# Designing a minibinder against an IclR family transcriptional regulator

Target, an IclR family regulator from Actinomycetes (possibly one domain of it): MSKTLHHGLLVLRVLSEHPQGLTVSELADAVGVHRTVAHRLVRTLEAHQLCRRDHQRRIVLGTGLVSLAEPVQQDLRALARPILDELAETTRATAHLLVREGATRMRALMVVEPRGALVHVSFRPGQTHSIERGSGGIALLAHGPYREGERSEVTEARAKGYAVTTGEVIPAVTGISAAVPPRGGTAAVSIGISVFEYTDLDELGTTVVRAATALGELLD

Starting binder, 68 residues: MASILFQKDLNPIVKVEEGKIVEMELFEGKKKIEISEKLRRIFDRIAKGLYKRYPGFKSFHRPIDIPL

This is the structural model for those sequences.
């Protein structure tokens, strides 16, 4: 591990948690480095447009991050957008596209909120959580091989084709997700929705499976 | 962080004791309005779920922000 690179990346992470910006001294404290080191890290990040100073001399994230993020899964996001839009509209629930990161994490790549719902869920895109919690991760685990001691929700998802969890990520919310069929290997992408209640779980599950299957066909 | 969001102009004011709603009002702007059975069920689920995760939880209003 490069300590200097690590601390520079921590500066970016800290800034992402403070949209109003921080002074160099505040960054130094938050990252756990001397003020002189923080100043050099900031200068390097500024040189790459990954941060900038505002009119009050606070450090905020810079527009260079937009360019770095643009090619990230660009085709996947473009193909998924209309599918998620329709899913959110027809179910009147927040629809999401999650990707697996390594062995243990899920990241929300896209979140589409329904129009016209009285109450709905909101996530910030880019949030992560354990693959072991929530319907998206469980849908991916169910697409993989059986594991001794796996949760009953994984076993049920394997049989049904979609995963259901309640209250694990957000209290009162039921997540319903399906793995996007991969071209090869194990599934790494899931589509899902977040609802407070439902009349027919199998109908919602089938709708989510159809959305995930449609995306898989477009990616193939 | 995740949030539970309500349609524009809807403002619930809910008090909770041990996961059960003890006072509840819903406003559209300044006007107090009736709470539908569907929305009542959702509020009951939210109150129960938040208390289970946060035993000191006593009230909510819009938005409902949930640390992840």
């Amino acid at each position: 591990m490069s300590k200097t690179l690590h601390h520079g990346l921590l500066v970016l992470r800290v800034l992402s948690e403070h949209p109003q910006g921080l002074t160099v001294s505040e960054l130094a404290d938050a990252v756990g480095v001397h003020r002189t080191v923080a100043h050099r890290l900031v200068r390097t990040l500024e040189a790459h447009q990954l941060c900038r100073r505002d009119h009050q001399r606070r450090i905020v994230l810079g527009t260079g991050l937009v360019s770095l993020a643009e090619p990230v899964q660009q085709d996947l996001r473009a193909l998924a957008r209309p599918i998620l839009d329709e899913l959110a509209e027809t179910t009147r629930a927040t629809a999401h596209l999650l990707v697996r990161e390594g062995a243990t994490r899920m990241r929300a790549l896209m979140v589409v909120e329904p129009r016209g719902a009285l109450v709905h869920v909101s996530f910030r895109p880019g949030q992560t959580h354990s693959i072991e919690r929530g319907s998206g991760g469980i849908a991916l685990l169910a697409h993989g091989p059986y594991r001794e001691g796996e949760r009953s929700e994984v076993t049920e998802a394997r049989a049904k084709g979609y995963a259901v969890t309640t209250g694990e990520v957000i209290p009162a919310v039921t997540g319903i997700s399906a793995a996007v069929p991969p071209r090869g290997g194990t599934a790494a992408v899931s589509i899902g929705i977040s609802v407070f209640e439902y009349t027919d779980l199998d109908e919602l599950g089938t709708t989510v499976v159809r959305a995930a299957t449609a995306l898989g066909e477009l990616l193939d | 962080m995740a949030s539970i969001l309500f349609q524009k102009d809807l403002n619930p004011i809910v008090k909770v004791e041990e996961g059960k709603i003890v006072e509840m009002e819903l406003f559209e702007g300044k006007k107090k309005i009736e709470i539908s059975e569907k929305l009542r069920r959702i509020f009951d689920r939210i109150a129960k779920g938040l208390y289970k995760r946060y035993p000191g939880f006593k009230s909510f209003h819009r938005p409902i922000d949930i640390p992840l």

The site comprised a target strand, V119 to F123, and nearby residues including L118, Q127, G167 to A172, F196 and E197. In the starting design, the binder's first strand paired with that target strand, while its helix lay against V119, P171, F196 and E197. Throughout, residues numbered above 100 belong to the target and the rest to the binder.

All structures and binding outcomes here were computed rather than measured. Each variant was compared with the current lead, the best design up to that point.

## The paired strand and the helix

Variant 1 combined F6V, L50E, R53A and I66A. F6 had packed on target V119, the other three had touched P171, and R53 had also hydrogen-bonded to the backbone of G167, E168 and V169. Introduced into this binder, the set was a major setback for predicted binding. No reliable pose emerged. Shrinking three side chains and placing a charge beside P171 probably removed too much nonpolar contact, though no one mutation could be blamed.

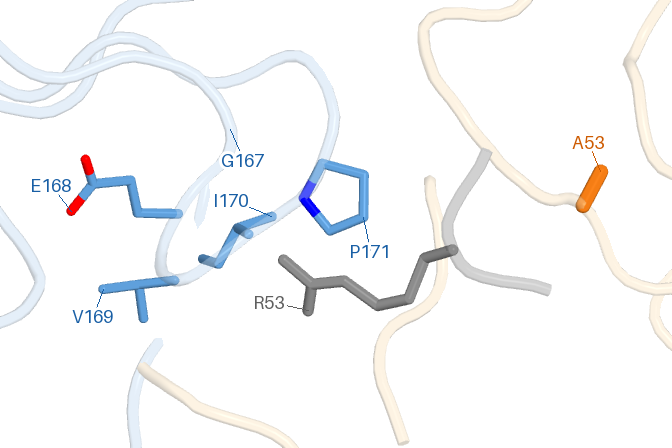
R53A laid onto the earlier design's pose near target G167 to P171, with the old side chain gray, the new one orange and target residues blue. The close-ups each come from a single predicted structure, whose polar contacts are dashed; the text goes by what most predictions agree on, which may be fewer bonds.

Variant 2 carried S3W, I4H and L5Y. S3 and L5 had paired with the backbone of target S122 and H120, L5 had packed on both, and I4 had rested on I170 and F196. Computed binding was essentially unaltered. The pose shifted, however: H4 took over the pairing with S122, W3 packed on I170 and P171, and Y5 reached I170 and F196 while still bonding to H120. The aromatic rings apparently replaced the packing that was lost. The starting design remained the lead.

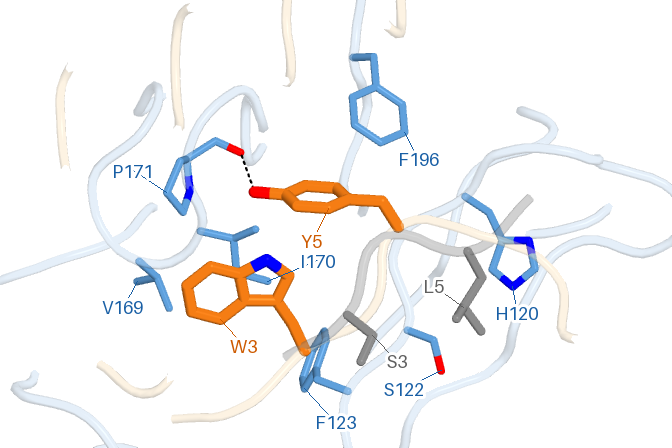
L5Y and S3W with target H120, S122, I170, P171 and F196.

Variant 3 made S3I and L5N in the paired strand, and R45S and R53I in the helix, where the arginines had bonded to the target backbone at A172 and F196, and at G167 to V169, respectively. The change seemed to hurt predicted binding. Strand pairing survived, but both arginines' hydrogen bonds vanished, along with the packing of I42 on V119 and L50 on P171. A less firmly anchored helix was a plausible cause.

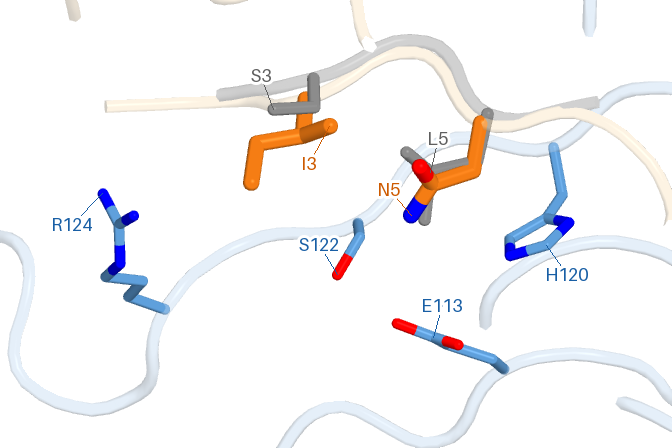
L5N and S3I beside target H120, S122 and R124.

Variant 4 introduced Q7R, I33V, K38E and D44E. Q7 had paired with and packed on target L118, K38 had grazed E197, and I33 and D44 had no steady target contact. Together these were an improvement for predicted binding, and the variant became the current lead. R7 kept the same hold on L118, V33 and E44 stayed off the target, and E38 brought a like charge near E197. The contacts did not explain the gain.

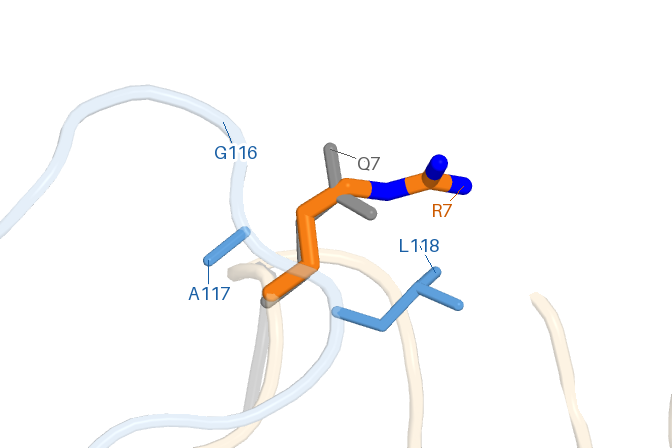
Q7R beside target G116, A117 and L118.

Variant 5 combined L5Q, R7N and R53H. L5 had lain on target H120 and S122, and R7 on L118. R53 had spanned G167 to V169 and P171, close to the like-charged R133. The calculation gave weaker binding. Q5 and N7 preserved their contacts, whereas H53 kept G167 and P171 but lost the bonds to E168 and V169. Histidine's shorter reach may have contributed, as may the more polar strand.

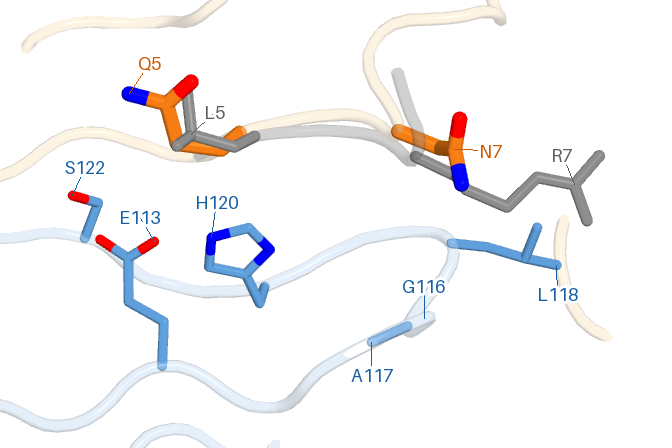
L5Q and R7N with target L118, H120 and S122.

Variant 6 joined A2T, at a residue that had packed on target I170, with L5Y, R7N and R53N, at the contacts with H120, L118 and the G167 loop. The change seemed to hurt predicted binding badly. The complex could not be modelled with confidence. L5Y had been tolerated in variant 2, but with different neighbors and a shifted pose, so that tolerance need not have carried over.

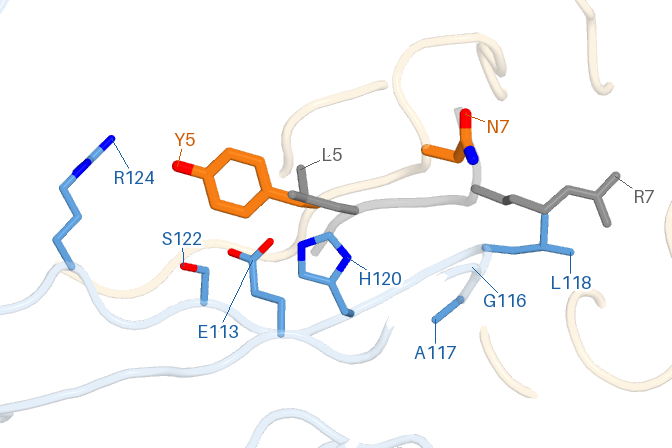
L5Y and R7N near target L118, H120 and S122.

## The N-terminus and the helix contacts

Variant 7 carried M1L, A2Y, R7W and R41A. M1 had bonded through its backbone to target Q127, A2 had touched I170, R7 had held L118, and R41 had formed a salt bridge with E197. In this binder, the mutations were a severe setback for predicted binding. No dependable pose was found. The missing salt bridge and the two bulky new rings were all possible causes.

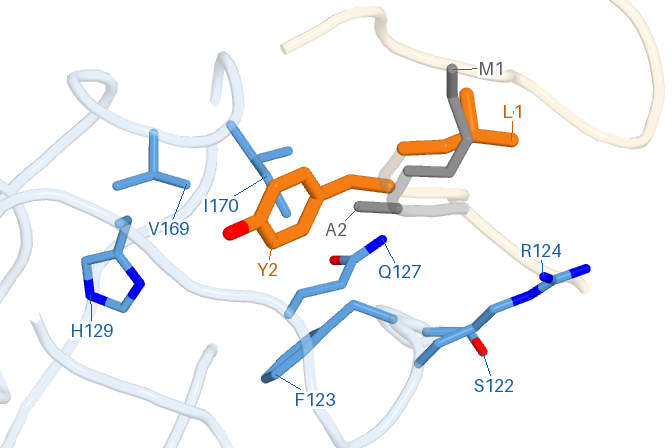
A2Y and M1L near target F123, Q127 and I170.

Variant 8 made A2W, S3Y and E38K, the last restoring the original lysine. A2 had packed on target I170, S3 had paired with S122, and E38 had sat near E197. Computed binding was much weaker. Yet W2 packed on V121, F123, V169 and I170, Y3 kept the pairing, and K38 removed the like-charge approach. These contacts did not account for the loss, and showed that more packing need not mean a better prediction.

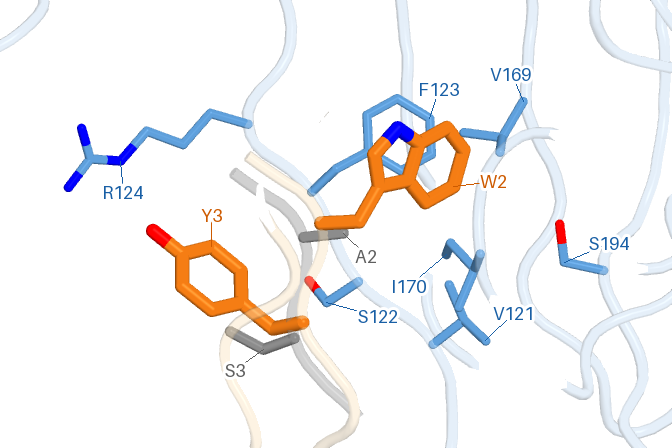
A2W and S3Y among target V121, S122, F123, V169 and I170.

Variant 9 was M1S alone, at the residue bonded to target Q127. The change seemed to do nothing to predicted binding, and the lead was kept. S1 made the same hydrogen bond, presumably because a backbone interaction did not require the methionine side chain.

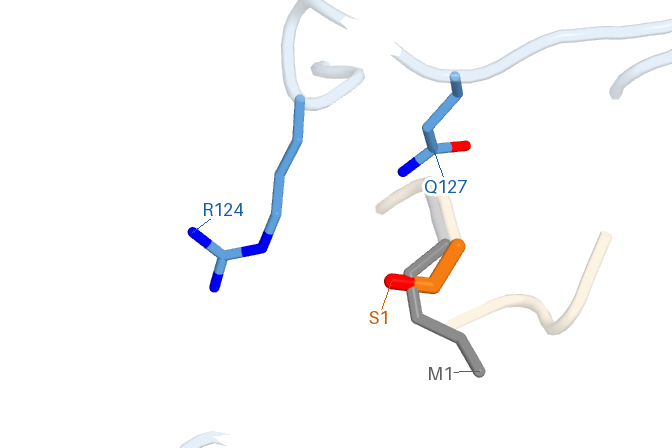
M1S beside target R124 and Q127.

Variant 10 combined S3D, R45N and R53W. S3 had paired with target S122, R45 had bonded to the F196 backbone, and R53 had engaged G167 to V169 and P171. The set was neutral for predicted binding and was not carried forward. D3 and N45 retained their hydrogen bonds. W53 bonded to G167 and packed on V169 and P171, and L68 gained contact with I170. The broad indole may have made up in packing what it lost in hydrogen bonding, which the smaller histidine of variant 5 could less readily do.

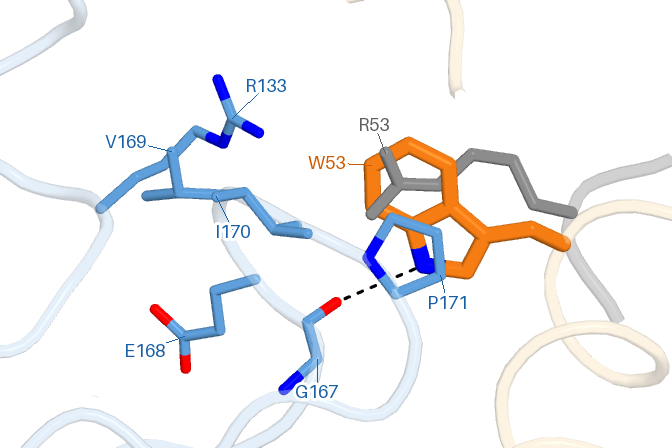
R53W with target R133 and the loop from G167 to P171.

Variant 11 introduced I42R, I46V and L50F along the helix. I42 had packed on target V119 and F196, I46 on F196, and L50 on P171. The computed result was far weaker binding. The binder found no convincing placement. A charge against a nonpolar patch, combined with one smaller and one larger neighbor, probably spoiled the fit of this helix face.

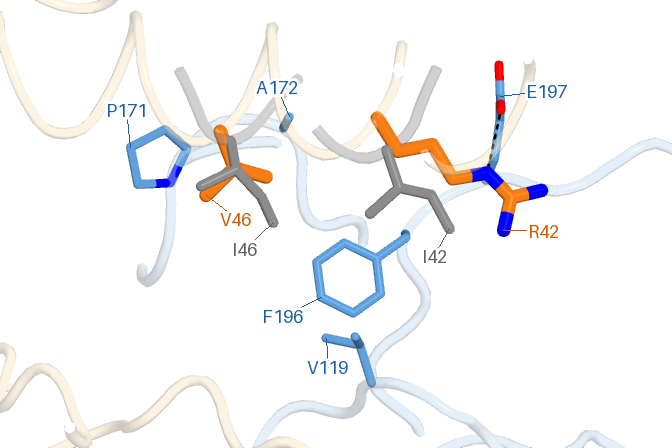
I42R and I46V near target V119, P171, F196 and E197.

Variant 12 was A2G, which removed the methyl group that had touched target I170. It appeared to make no real difference to predicted binding, so the lead stood. G2 only brushed S122, F123 and I170, suggesting that the alanine's packing had contributed little.

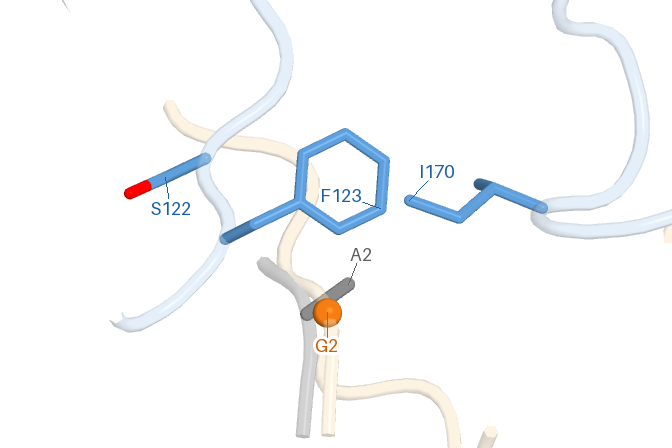
A2G near target S122, F123 and I170.

Variant 13 carried L10I, I42T, G49H and L68G. L10 had lightly touched target L118, I42 had packed on V119 and F196, G49 had skimmed P171 and A172, and L68 had rested on V169. Introduced together, they were a large setback for predicted binding. The pose became uncertain. As in variant 11, position 42 had become more polar, although crowding by H49 or the loss of L68 could also have been responsible.

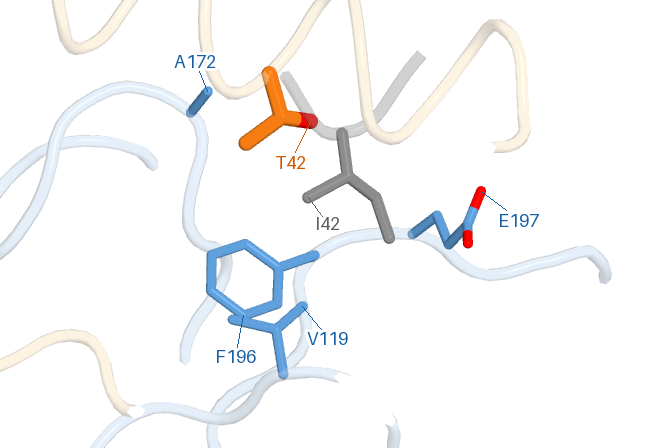
I42T near target V119, A172, F196 and E197.

Variant 14 combined M1F, F6L and R53I, whose original residues had contacted target Q127, V119 and the G167 to P171 loop, respectively. Modelled binding was much weaker. F1 lost the Q127 bond, L6 hardly reached V119, and I53 packed on P171 without hydrogen bonding. L39 gained L118, but L50 left P171, as in the other R53I variant. The interface seemed to have loosened at several points at once.

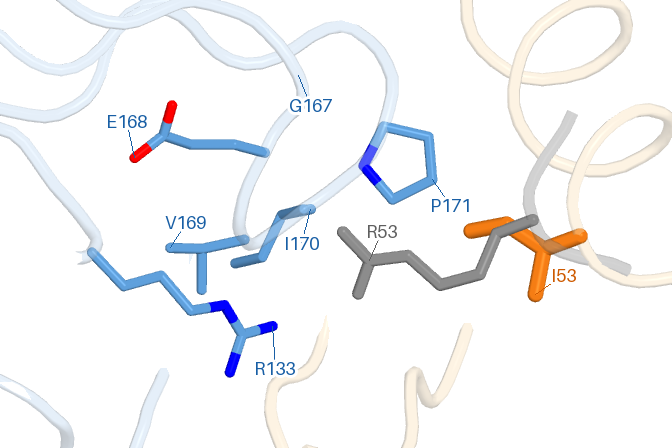
R53I with target R133 and the loop from G167 to P171.

Variant 15 was R41A alone, at the salt bridge to target E197. The change seemed to hurt predicted binding. A41 scarcely touched E197, so the lost charge pair was the likely reason. This isolated one of the mutations in variant 7, whose larger drop suggested that the others had added to the damage.

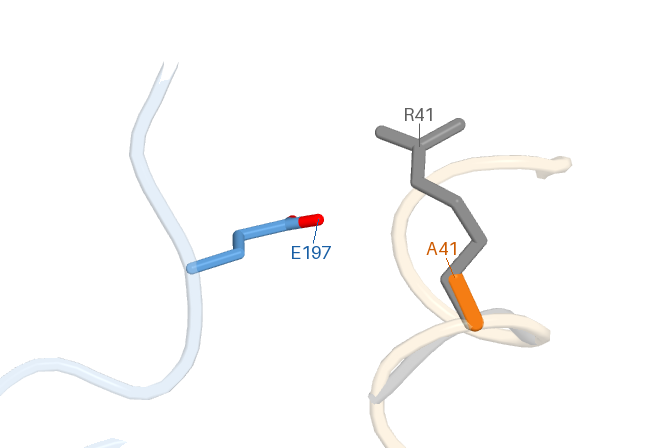
R41A opposite target E197.

## The edges of the interface

Variant 16 made S36P, F43M and H61G, none at a residue in steady contact with the target. The combination was an improvement for predicted binding and became the current lead. P36 packed on target L118, E38 and L39 joined it there, and L39 also reached V119, while M43 and G61 stayed off the target. Proline may have steadied the approach to the helix and offered L118 a nonpolar surface, but the three mutations were not tested separately.

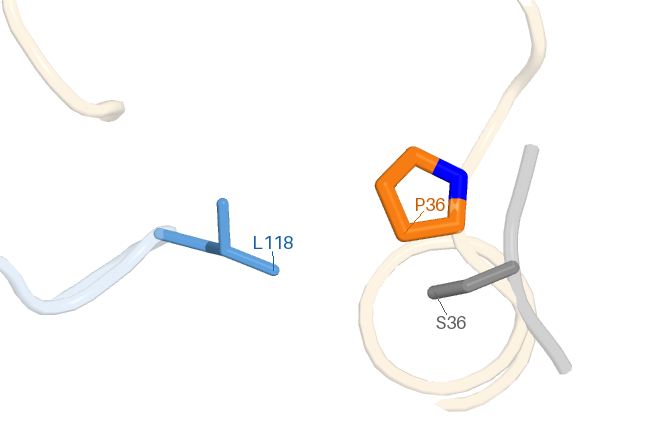
S36P beside target L118.

Variant 17 was P63R, at a position in the binder's fourth strand with no steady target contact. Computed binding was tighter, and this variant took over as the lead. R63 made no steady contact either, and E38 no longer packed on L118, so the contacts offered no explanation. Replacing proline, which lacks a backbone NH, may have suited the binder's own strand.

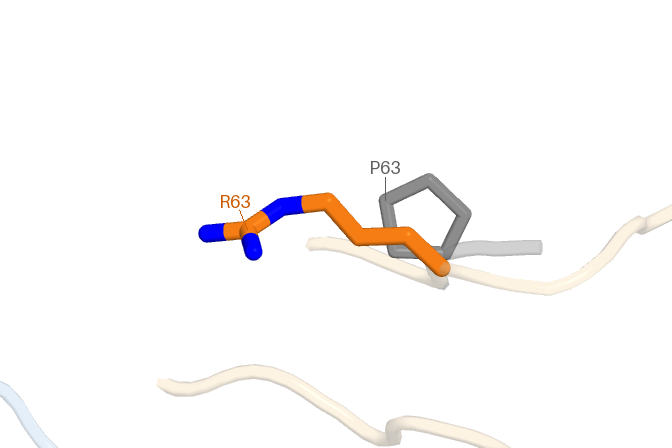
P63R, with no target residue close enough to be drawn.

## What the target asks of a binder

The best design was variant 17, with predicted binding far better than at the start and a confidently modelled interface. It carried Q7R, I33V, S36P, K38E, F43M, D44E, H61G and P63R.

Final binder: MASILFRKDLNPIVKVEEGKIVEMELFEGKKKVEIPEELRRIMERIAKGLYKRYPGFKSFGRRIDIPL

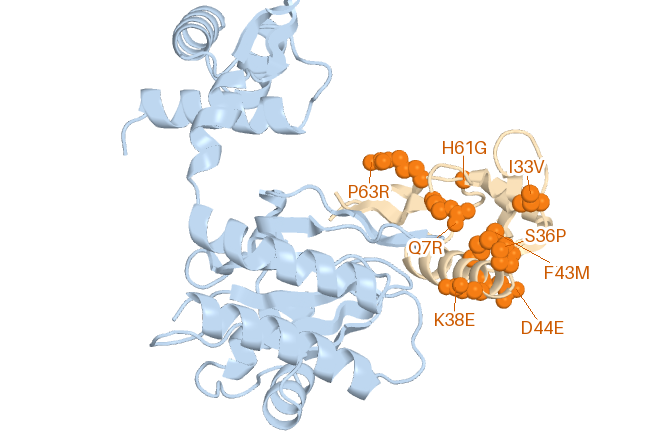
The whole final complex, with the target pale blue, the binder pale orange and side chains that differ from the start as orange spheres.

The predictions favored a binder strand paired with target S122, H120 and L118 through the backbone of positions 3, 5 and 7, a pairing that survived several side-chain changes. Around it they favored nonpolar packing: I4, I42 and I46 on target F196, F6 and I42 on V119, L50 and I66 on P171, and P36 and L39 on L118. Most of this evidence came from grouped mutations.

Among polar contacts, the clearest preference was for R41 opposite target E197. Position 53 appeared to suit a large side chain able to both hydrogen-bond to the G167 loop and cover P171, as arginine and tryptophan did. Position 45 kept its bond to the F196 backbone as arginine or asparagine, and positions 1 and 2 each tolerated a smaller residue.

The predictions argued against removing R41 and, less conclusively, against polar residues at 42, smaller ones at 6 or 53, and aromatic ones at 2. They favored keeping the central contacts intact while varying their surroundings, where the mutations carried forward lay.